# Substitutions in a minibinder against a Photorhabdus NUDIX protein

The target is a NUDIX domain-containing protein from Photorhabdus.

Target sequence: MKRYLRASVCLTDTEQKVLFVCENDDDYWILPGGGVEDGESCIEAASRELKEELGLDMKIEQLEFHQVIENFYENNGIPIHEINFIFKTNVEKDISFYLEHGIRRALIWVPITELHTLKIMPNIVINAILGKTTNYIASFN

Starting binder sequence: MKLRDLTEEDREEVLEELRELAPELSGEAIEAARAYLDASAGYPSARRTGDFDAVRVAKRARRELLRVLEREGRPEVLEAVGELMYRRR

Predicted starting complex, target first:
């Protein structure tokens, strides 16, 4: 079992759309973010990942805590225990590209009313975004 | 389509193209680019298998390359190296 501390961000635009990204050319979508590194807090990691992946200069004061999701899954037979700190913010800037380690990958803006039409992983993130859960959830996949 | 890992030959080709694209880069910048390419060679596999230490090392190497390029007034070269690497994935 590998432990992984992740910080991610629910970015909502002025039209009530939420930004999702696809890291692996797979058929599922996730919130943008990445691993928390030594010497930084989760909120600092969220800010750094927004800059690195989306070119978005977002100061930590602009990010609000939203939720923690513990997510248990496997990558190619390797069990992962992910602790995902999800922050939220509203954004007016048009974001049209996503870089994962310098590589362009897919992004999509999804109306909050249409989240159920996408394969979002972990799926409980949909309920978290809609405010239908507590601030802490464990998800077993 | 899954992106593939880079071979040593792939990385040498990127460095050759980089030297042609930006012949004024210092030896320090070229070595930082090499370190970035070396650390990133297995990045797709590291992502797929949850090798988070390898992912972190690769991201740090990318940041170090940017720092060196900024000191030389060439921060745009970072994206160019990324594009050259992407073509081989």
């Amino acid at each position: 079992m590998k432990r992984y501390l992740r910080a991610s961000v629910c970015l909502t635009d002025t039209e009530q759309k939420v930004l999702f990204v696809c890291e692996n050319d797979d058929d599922y979508w996730i919130l943008p973010g990445g691993g928390v590194e030594d010497g930084e807090s989760c909120i600092e990691a969220a800010s750094r990942e927004l800059k690195e992946e989306l070119g978005l200069d977002m100061k930590i004061e602009q990010l609000e805590f939203h939720q923690v999701i513990e997510n248990f899954y496997e990558n190619n037979g390797i069990p992962i225990h992910e602790i995902n700190f999800i922050f939220k913010t509203n954004v007016e800037k048009d974001i049209s590209f996503y870089l994962e380690h310098g590589i362009r990958r897919a992004l999509i803006w999804v109306p909050i009313t249409e989240l159920h039409t996408l394969k979002i992983m972990p799926n409980i993130v949909i309920n978290a975004i809609l405010g239908k859960t507590t601030n802490y959830i464990a998800s077993f996949n | 389509m899954k992106l593939r890992d880079l071979t040593e030959e792939d990385r040498e080709e990127v460095l050759e193209e980089l030297r042609e694209l930006a012949p004024e880069l210092s030896g320090e910048a070229i070595e930082a680019a090499r370190a970035y390419l070396d650390a990133s060679a297995g990045y797709p596999s590291a992502r797929r298998t949850g090798d988070f230490d390898a992912v972190r090392v690769a991201k740090r190497a990318r940041r170090e390359l940017l720092r060196v390029l900024e000191r030389e007034g060439r921060p745009e070269v970072l994206e160019a190296v990324g594009e050259l690497m992407y073509r081989r994935r």

None of these binders has been made or tested; all structures and binding effects are predictions.

## 1. Phenylalanine 52 to methionine

Carrying phenylalanine 52 to methionine, the binder is predicted to bind worse than the reference, meaning the best design so far, here the starting one. Phe52, in the binder's third helix, rests against target Tyr4 and Ile80. The variant cannot be placed reliably, but a flexible methionine may suit this hydrophobic patch less well than a flat ring.

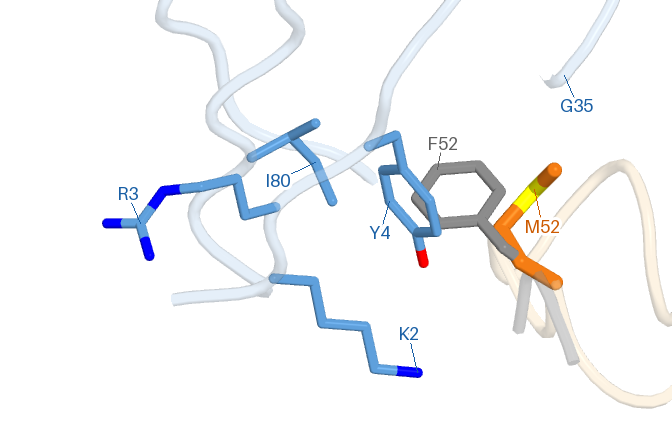
Phenylalanine 52 (old, gray) to methionine (new, orange), with target residues including Tyr4 and Ile80 in blue. Each close-up shows one of several predicted models, with close polar atoms joined by dashes; the discussion ignores those that don't recur across predictions.

## 2. Tyrosine 43 to glutamine, arginine 63 to valine

For tyrosine 43 to glutamine with arginine 63 to valine, the predicted effect on binding is strongly unfavorable. Tyr43, in the second helix, hydrogen-bonds to target Glu100 and lies against it and His101. Arg63, in the third, forms salt bridges with target Glu37 and Glu52, despite the target's positive Arg48 nearby. No dependable binding arrangement emerges, and either substitution could be responsible.

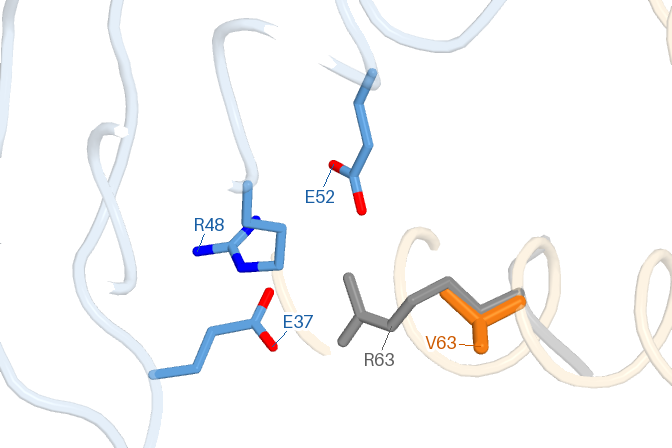
Arginine 63 to valine, overlaid on the reference pose, with target Glu37, Arg48 and Glu52.

## 3. Arginine 60 to lysine

Versus the reference, the arginine 60 to lysine variant is predicted to be about as good a binder. Arg60, in the third helix, pairs with target Asp38, whereas lysine finds no lasting partner. That salt bridge therefore seems to contribute little. The reference keeps arginine.

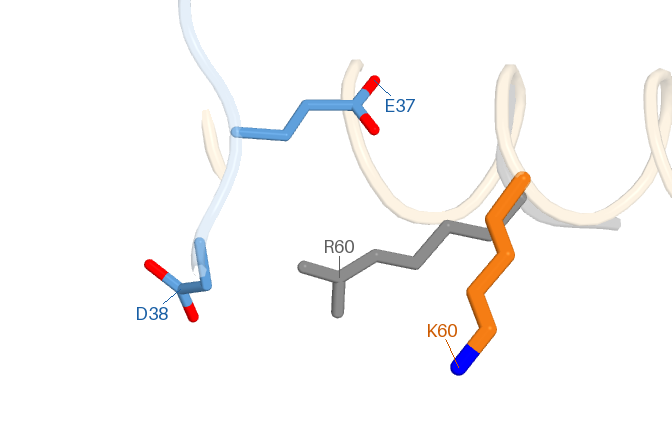
Arginine 60 to lysine, with target Glu37 and Asp38.

## 4. Threonine 49 to leucine

In the prediction, the threonine 49 to leucine variant looks neither better nor worse than the reference. At the end of the second helix, Thr49 only grazes target Lys2, Asn75, Asn76 and Ile78. Leucine settles against Ile78, but this hydrophobic contact brings no evident benefit, and threonine stays.

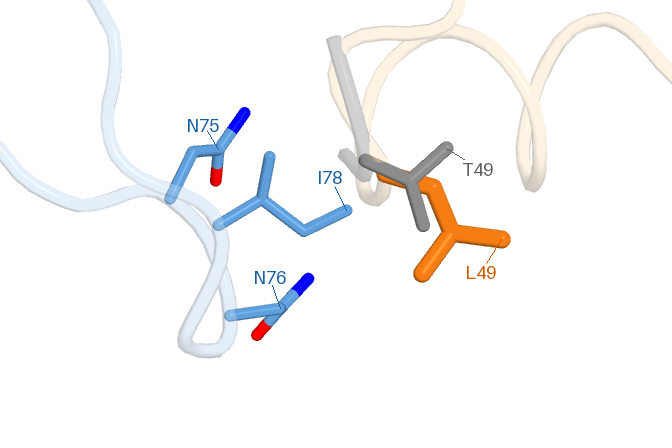
Threonine 49 to leucine, with target Asn75, Asn76 and Ile78.

## 5. Arginine 47 to glycine

With arginine 47 to glycine, predicted binding worsens sharply. Arg47 reaches from the second helix to form salt bridges with target Glu23 and Glu100. Glycine removes the charge and may also loosen the helix; either could explain why the variant has no well-defined placement on the target.

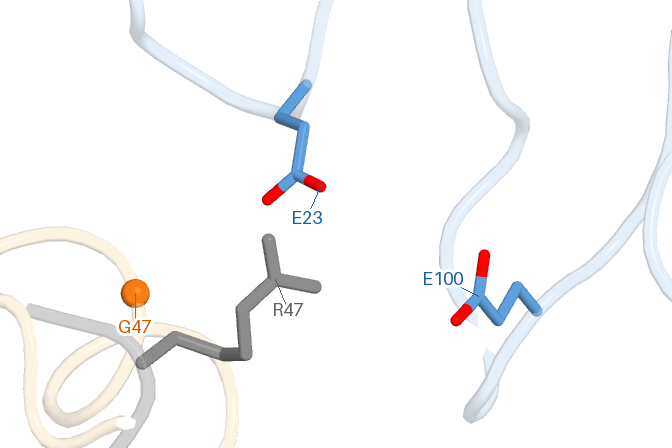
Arginine 47 to glycine, with target Glu23 and Glu100.

## 6. Tyrosine 86 to tryptophan

What tyrosine 86 to tryptophan produces is tighter predicted binding, and this variant becomes the reference. From the fourth helix, both rings lie against target Ile103, but tryptophan adds a hydrogen bond to the backbone of target His101. Its indole plausibly positions a donor while preserving hydrophobic contact. Elsewhere, binder Tyr43 gains contact with target Ile103, and binder Leu3 loses contact with target Arg105.

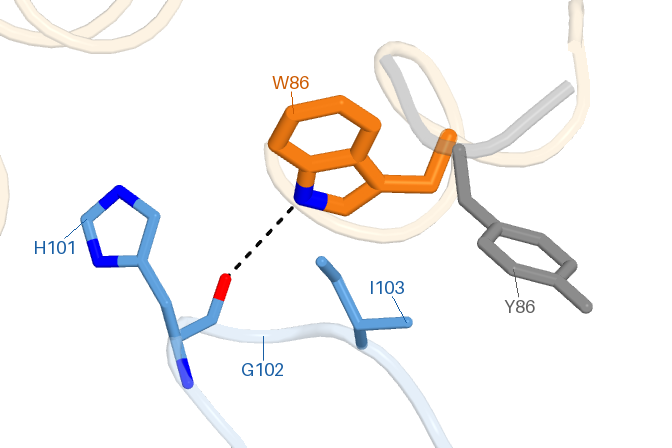
Tyrosine 86 to tryptophan, with target His101, Gly102 and Ile103.

## 7. Leucine 3 to phenylalanine, alanine 58 to serine

Carrying leucine 3 to phenylalanine and alanine 58 to serine, the binder is expected to bind worse than the reference. Loop position 3 still meets target Ile103, and position 58, in the third helix, still only brushes target His101. The contacts do not explain the decline.

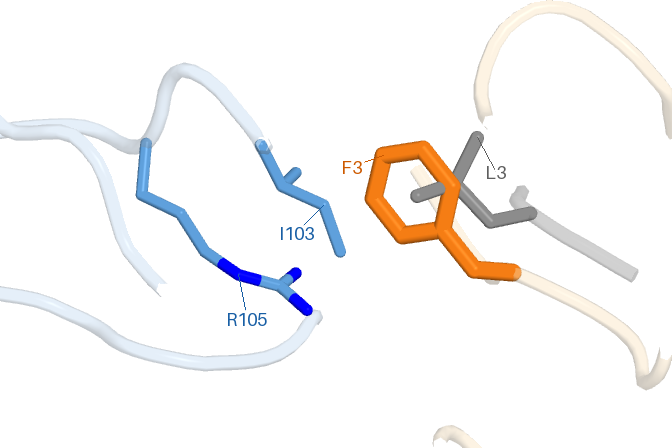
Leucine 3 to phenylalanine, with target Ile103 and Arg105.

## 8. Glycine 50 to alanine

For glycine 50 to alanine, the computed effect on binding is favorable, so Ala50 joins Trp86 in the reference. Just before this substitution, the loop glycine only skims target Asn75. Alanine makes a backbone hydrogen bond to target Lys2, also seen in the starting design, and binder Arg47 gains one to Asn75. The methyl group may steady the loop in a shape that suits these bonds.

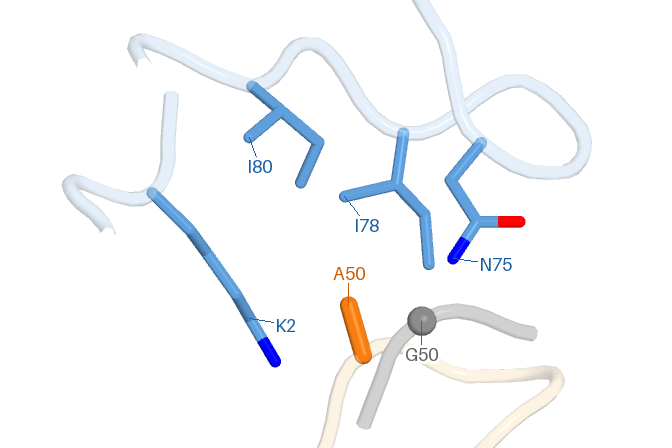
Glycine 50 to alanine, with target Lys2, Asn75, Ile78 and Ile80.

## 9. Arginine 47 to lysine, arginine 56 to tyrosine

Versus the reference, the variant with arginine 47 to lysine and arginine 56 to tyrosine is predicted to be the stronger binder, and both substitutions are carried forward. Lys47 preserves the salt bridges to target Glu23 and Glu100 and the backbone bond to Asn75. In the third helix, Tyr56 keeps arginine's contact with target Glu37 and also covers Gly35, whose lack of a side chain leaves room for a ring. Binder Phe52 loses contact with target Ile80. Neither substitution can be credited alone.

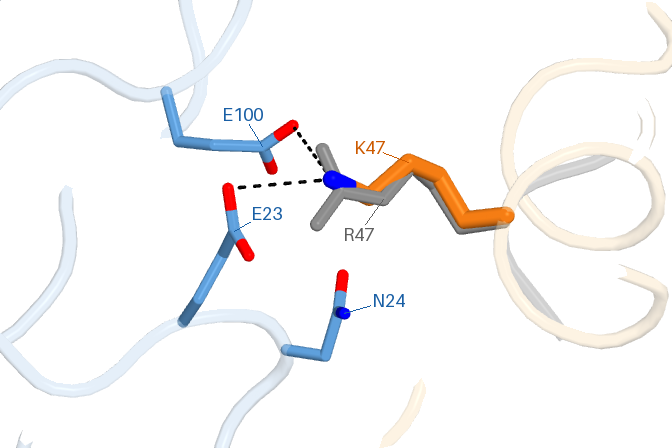
Arginine 47 to lysine, with target Glu23, Asn24 and Glu100.

## 10. Serine 40 to tyrosine, lysine 47 to arginine

As modelled, the variant with serine 40 to tyrosine and lysine 47 to arginine looks like a much worse binder than the reference. Tyr40, in the second helix, keeps serine's hydrogen bond to target His101 and also presses against it, but the binder shifts. Its Arg47 pairs with target Glu23 and Asp26, leaving Glu100.

Binder Tyr43 also loses Glu100, and binder Tyr36 loses His101. New contacts, from binder Leu3 to target Asp25 and binder Phe52 to target Ile80, apparently do not compensate. Earlier references accommodate Arg47, so crowding by Tyr40 is a plausible cause, though it is not isolated here.

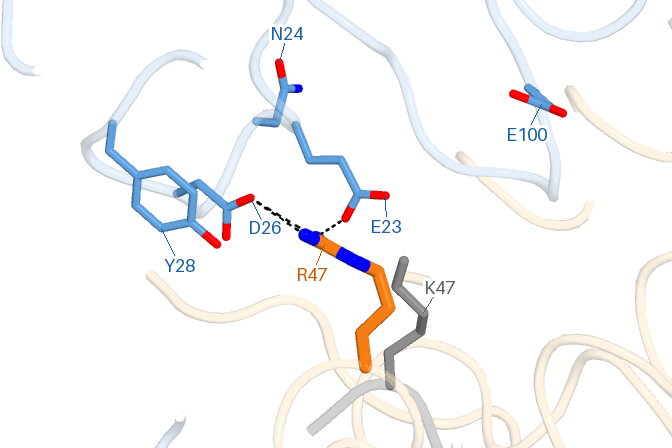
Lysine 47 to arginine, with target residues including Glu23, Asp26 and Glu100.

## 11. Alanine 50 to valine

With alanine 50 to valine, computed binding worsens. Valine retains the backbone bond to target Lys2 and adds packing against Lys2, Asn75, Ile78 and Ile80. However, binder Lys47 loses its bond to Asn75, and binder Tyr56 loses target Gly35. The branched side chain may be too bulky, gaining contacts at its neighbors' expense.

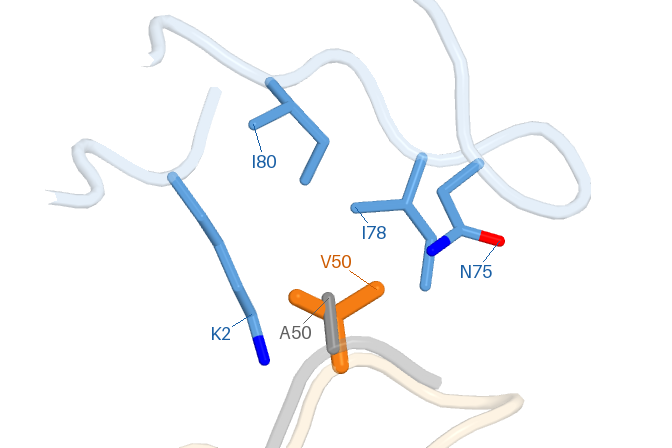
Alanine 50 to valine, with target Lys2, Asn75, Ile78 and Ile80.

## 12. Arginine 48 to threonine

Changing binder arginine 48 to threonine produces far weaker predicted binding. The arginine, in the second helix, makes a backbone hydrogen bond to target Asn76; the variant's position is too uncertain to assign contacts. Threonine branches close to the backbone and is a poorer helix former, so it may disturb the local geometry.

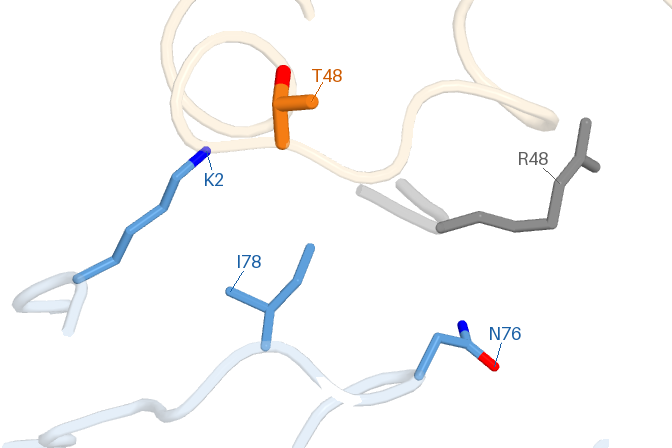
Arginine 48 to threonine, overlaid on the reference pose, with target Lys2, Asn76 and Ile78.

## 13. Glycine 82 to glutamine

Carrying glycine 82 to glutamine, the binder is predicted to bind far worse than the reference. Gly82, in the fourth helix, lightly touches target Gly102. Glutamine pushes up against that residue, while binder Arg63 loses its packing with target Arg48. The chains may approach too closely here for a long side chain.

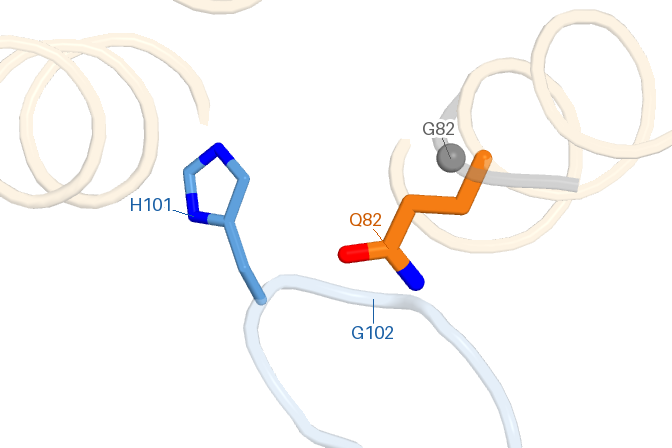
Glycine 82 to glutamine, with target His101 and Gly102.

## 14. Alanine 35 to asparagine

For alanine 35 to asparagine, the predicted effect on binding is essentially null. Neither residue at this second-helix position makes sustained contact with the target, which probably explains the tolerance. The reference keeps alanine.

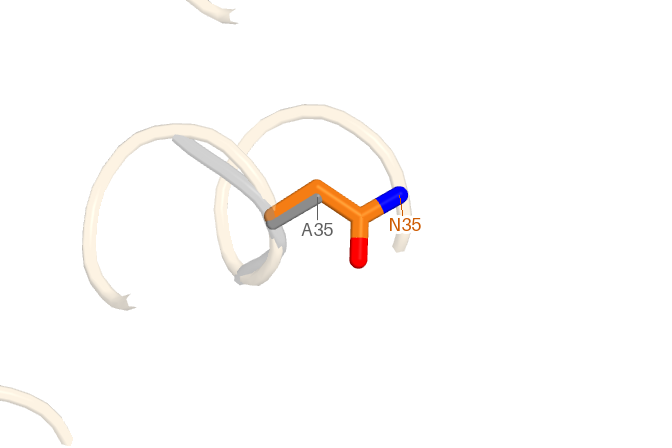
Alanine 35 to asparagine, with no target residue near enough to draw.

## 15. Lysine 47 to threonine, tyrosine 56 to serine

Versus the reference, the variant with lysine 47 to threonine and tyrosine 56 to serine is expected to be much the weaker binder. Thr47 keeps the backbone bond to target Asn75 but loses both salt bridges. Ser56 loses target Gly35 and scarcely reaches Glu37. The result fits a need for positive charge at 47, as variant 5 suggests, although the two effects cannot be separated.

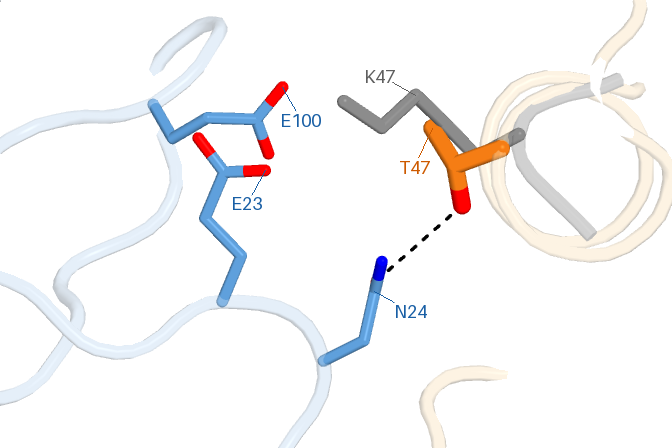
Lysine 47 to threonine, with target Glu23, Asn24 and Glu100.

## 16. Tyrosine 56 to glutamate

In the prediction, the tyrosine 56 to glutamate variant looks about as good as the reference, which keeps tyrosine. Glu56 loses target Gly35 and sits near the like charges of Glu37 and Asp38, yet lies against the former and hydrogen-bonds to the latter's backbone. Binder Arg60 also bonds to that backbone, and binder Phe52 regains target Ile80. These gains may offset the costs, so a ring at 56 appears optional.

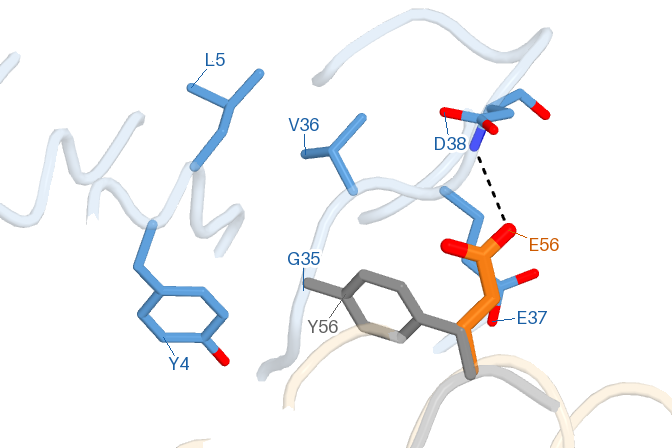
Tyrosine 56 to glutamate, with target residues including Gly35, Glu37 and Asp38.

## What this target wants from a binder

The best design is variant 9, predicted to bind far better than the start, with a confidently modelled interface. It carries Lys47, Ala50, Tyr56 and Trp86.

Final binder sequence: MKLRDLTEEDREEVLEELRELAPELSGEAIEAARAYLDASAGYPSAKRTADFDAVYVAKRARRELLRVLEREGRPEVLEAVGELMWRRR

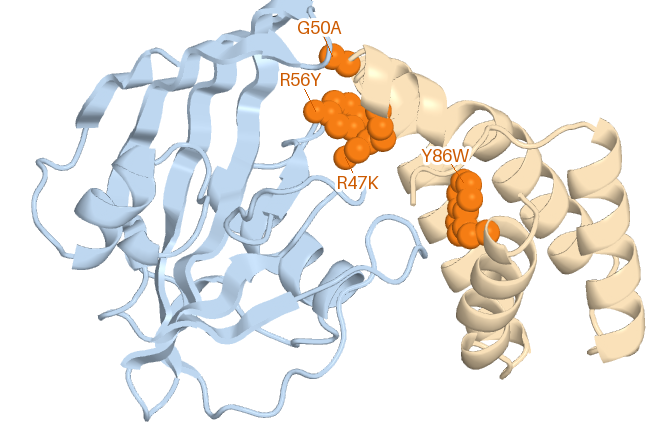
The final complex, with the target pale blue, the binder pale orange and the substituted side chains as orange spheres.

The predictions favor a close fit around the target loop from Glu100 to Ile103. On the binder, that means tryptophan at 86 for packing and a hydrogen bond, and a positive side chain at 47 for target Glu23 and Glu100. They also favor binder Phe52 against target Tyr4, a small alanine at 50 beside target Lys2, and arginine over threonine at 48.

Binder Ser40, Tyr43 and Arg63 seem worth keeping for their hydrogen bonds or salt bridges, though that evidence comes from paired substitutions. Binder positions 35, 49 and 60 tolerate the changes tried, and 56 accepts tyrosine or glutamate. The predictions argue against removing the charge at 47 and against bulky side chains at 50, 82 and possibly 40, even where they add contacts.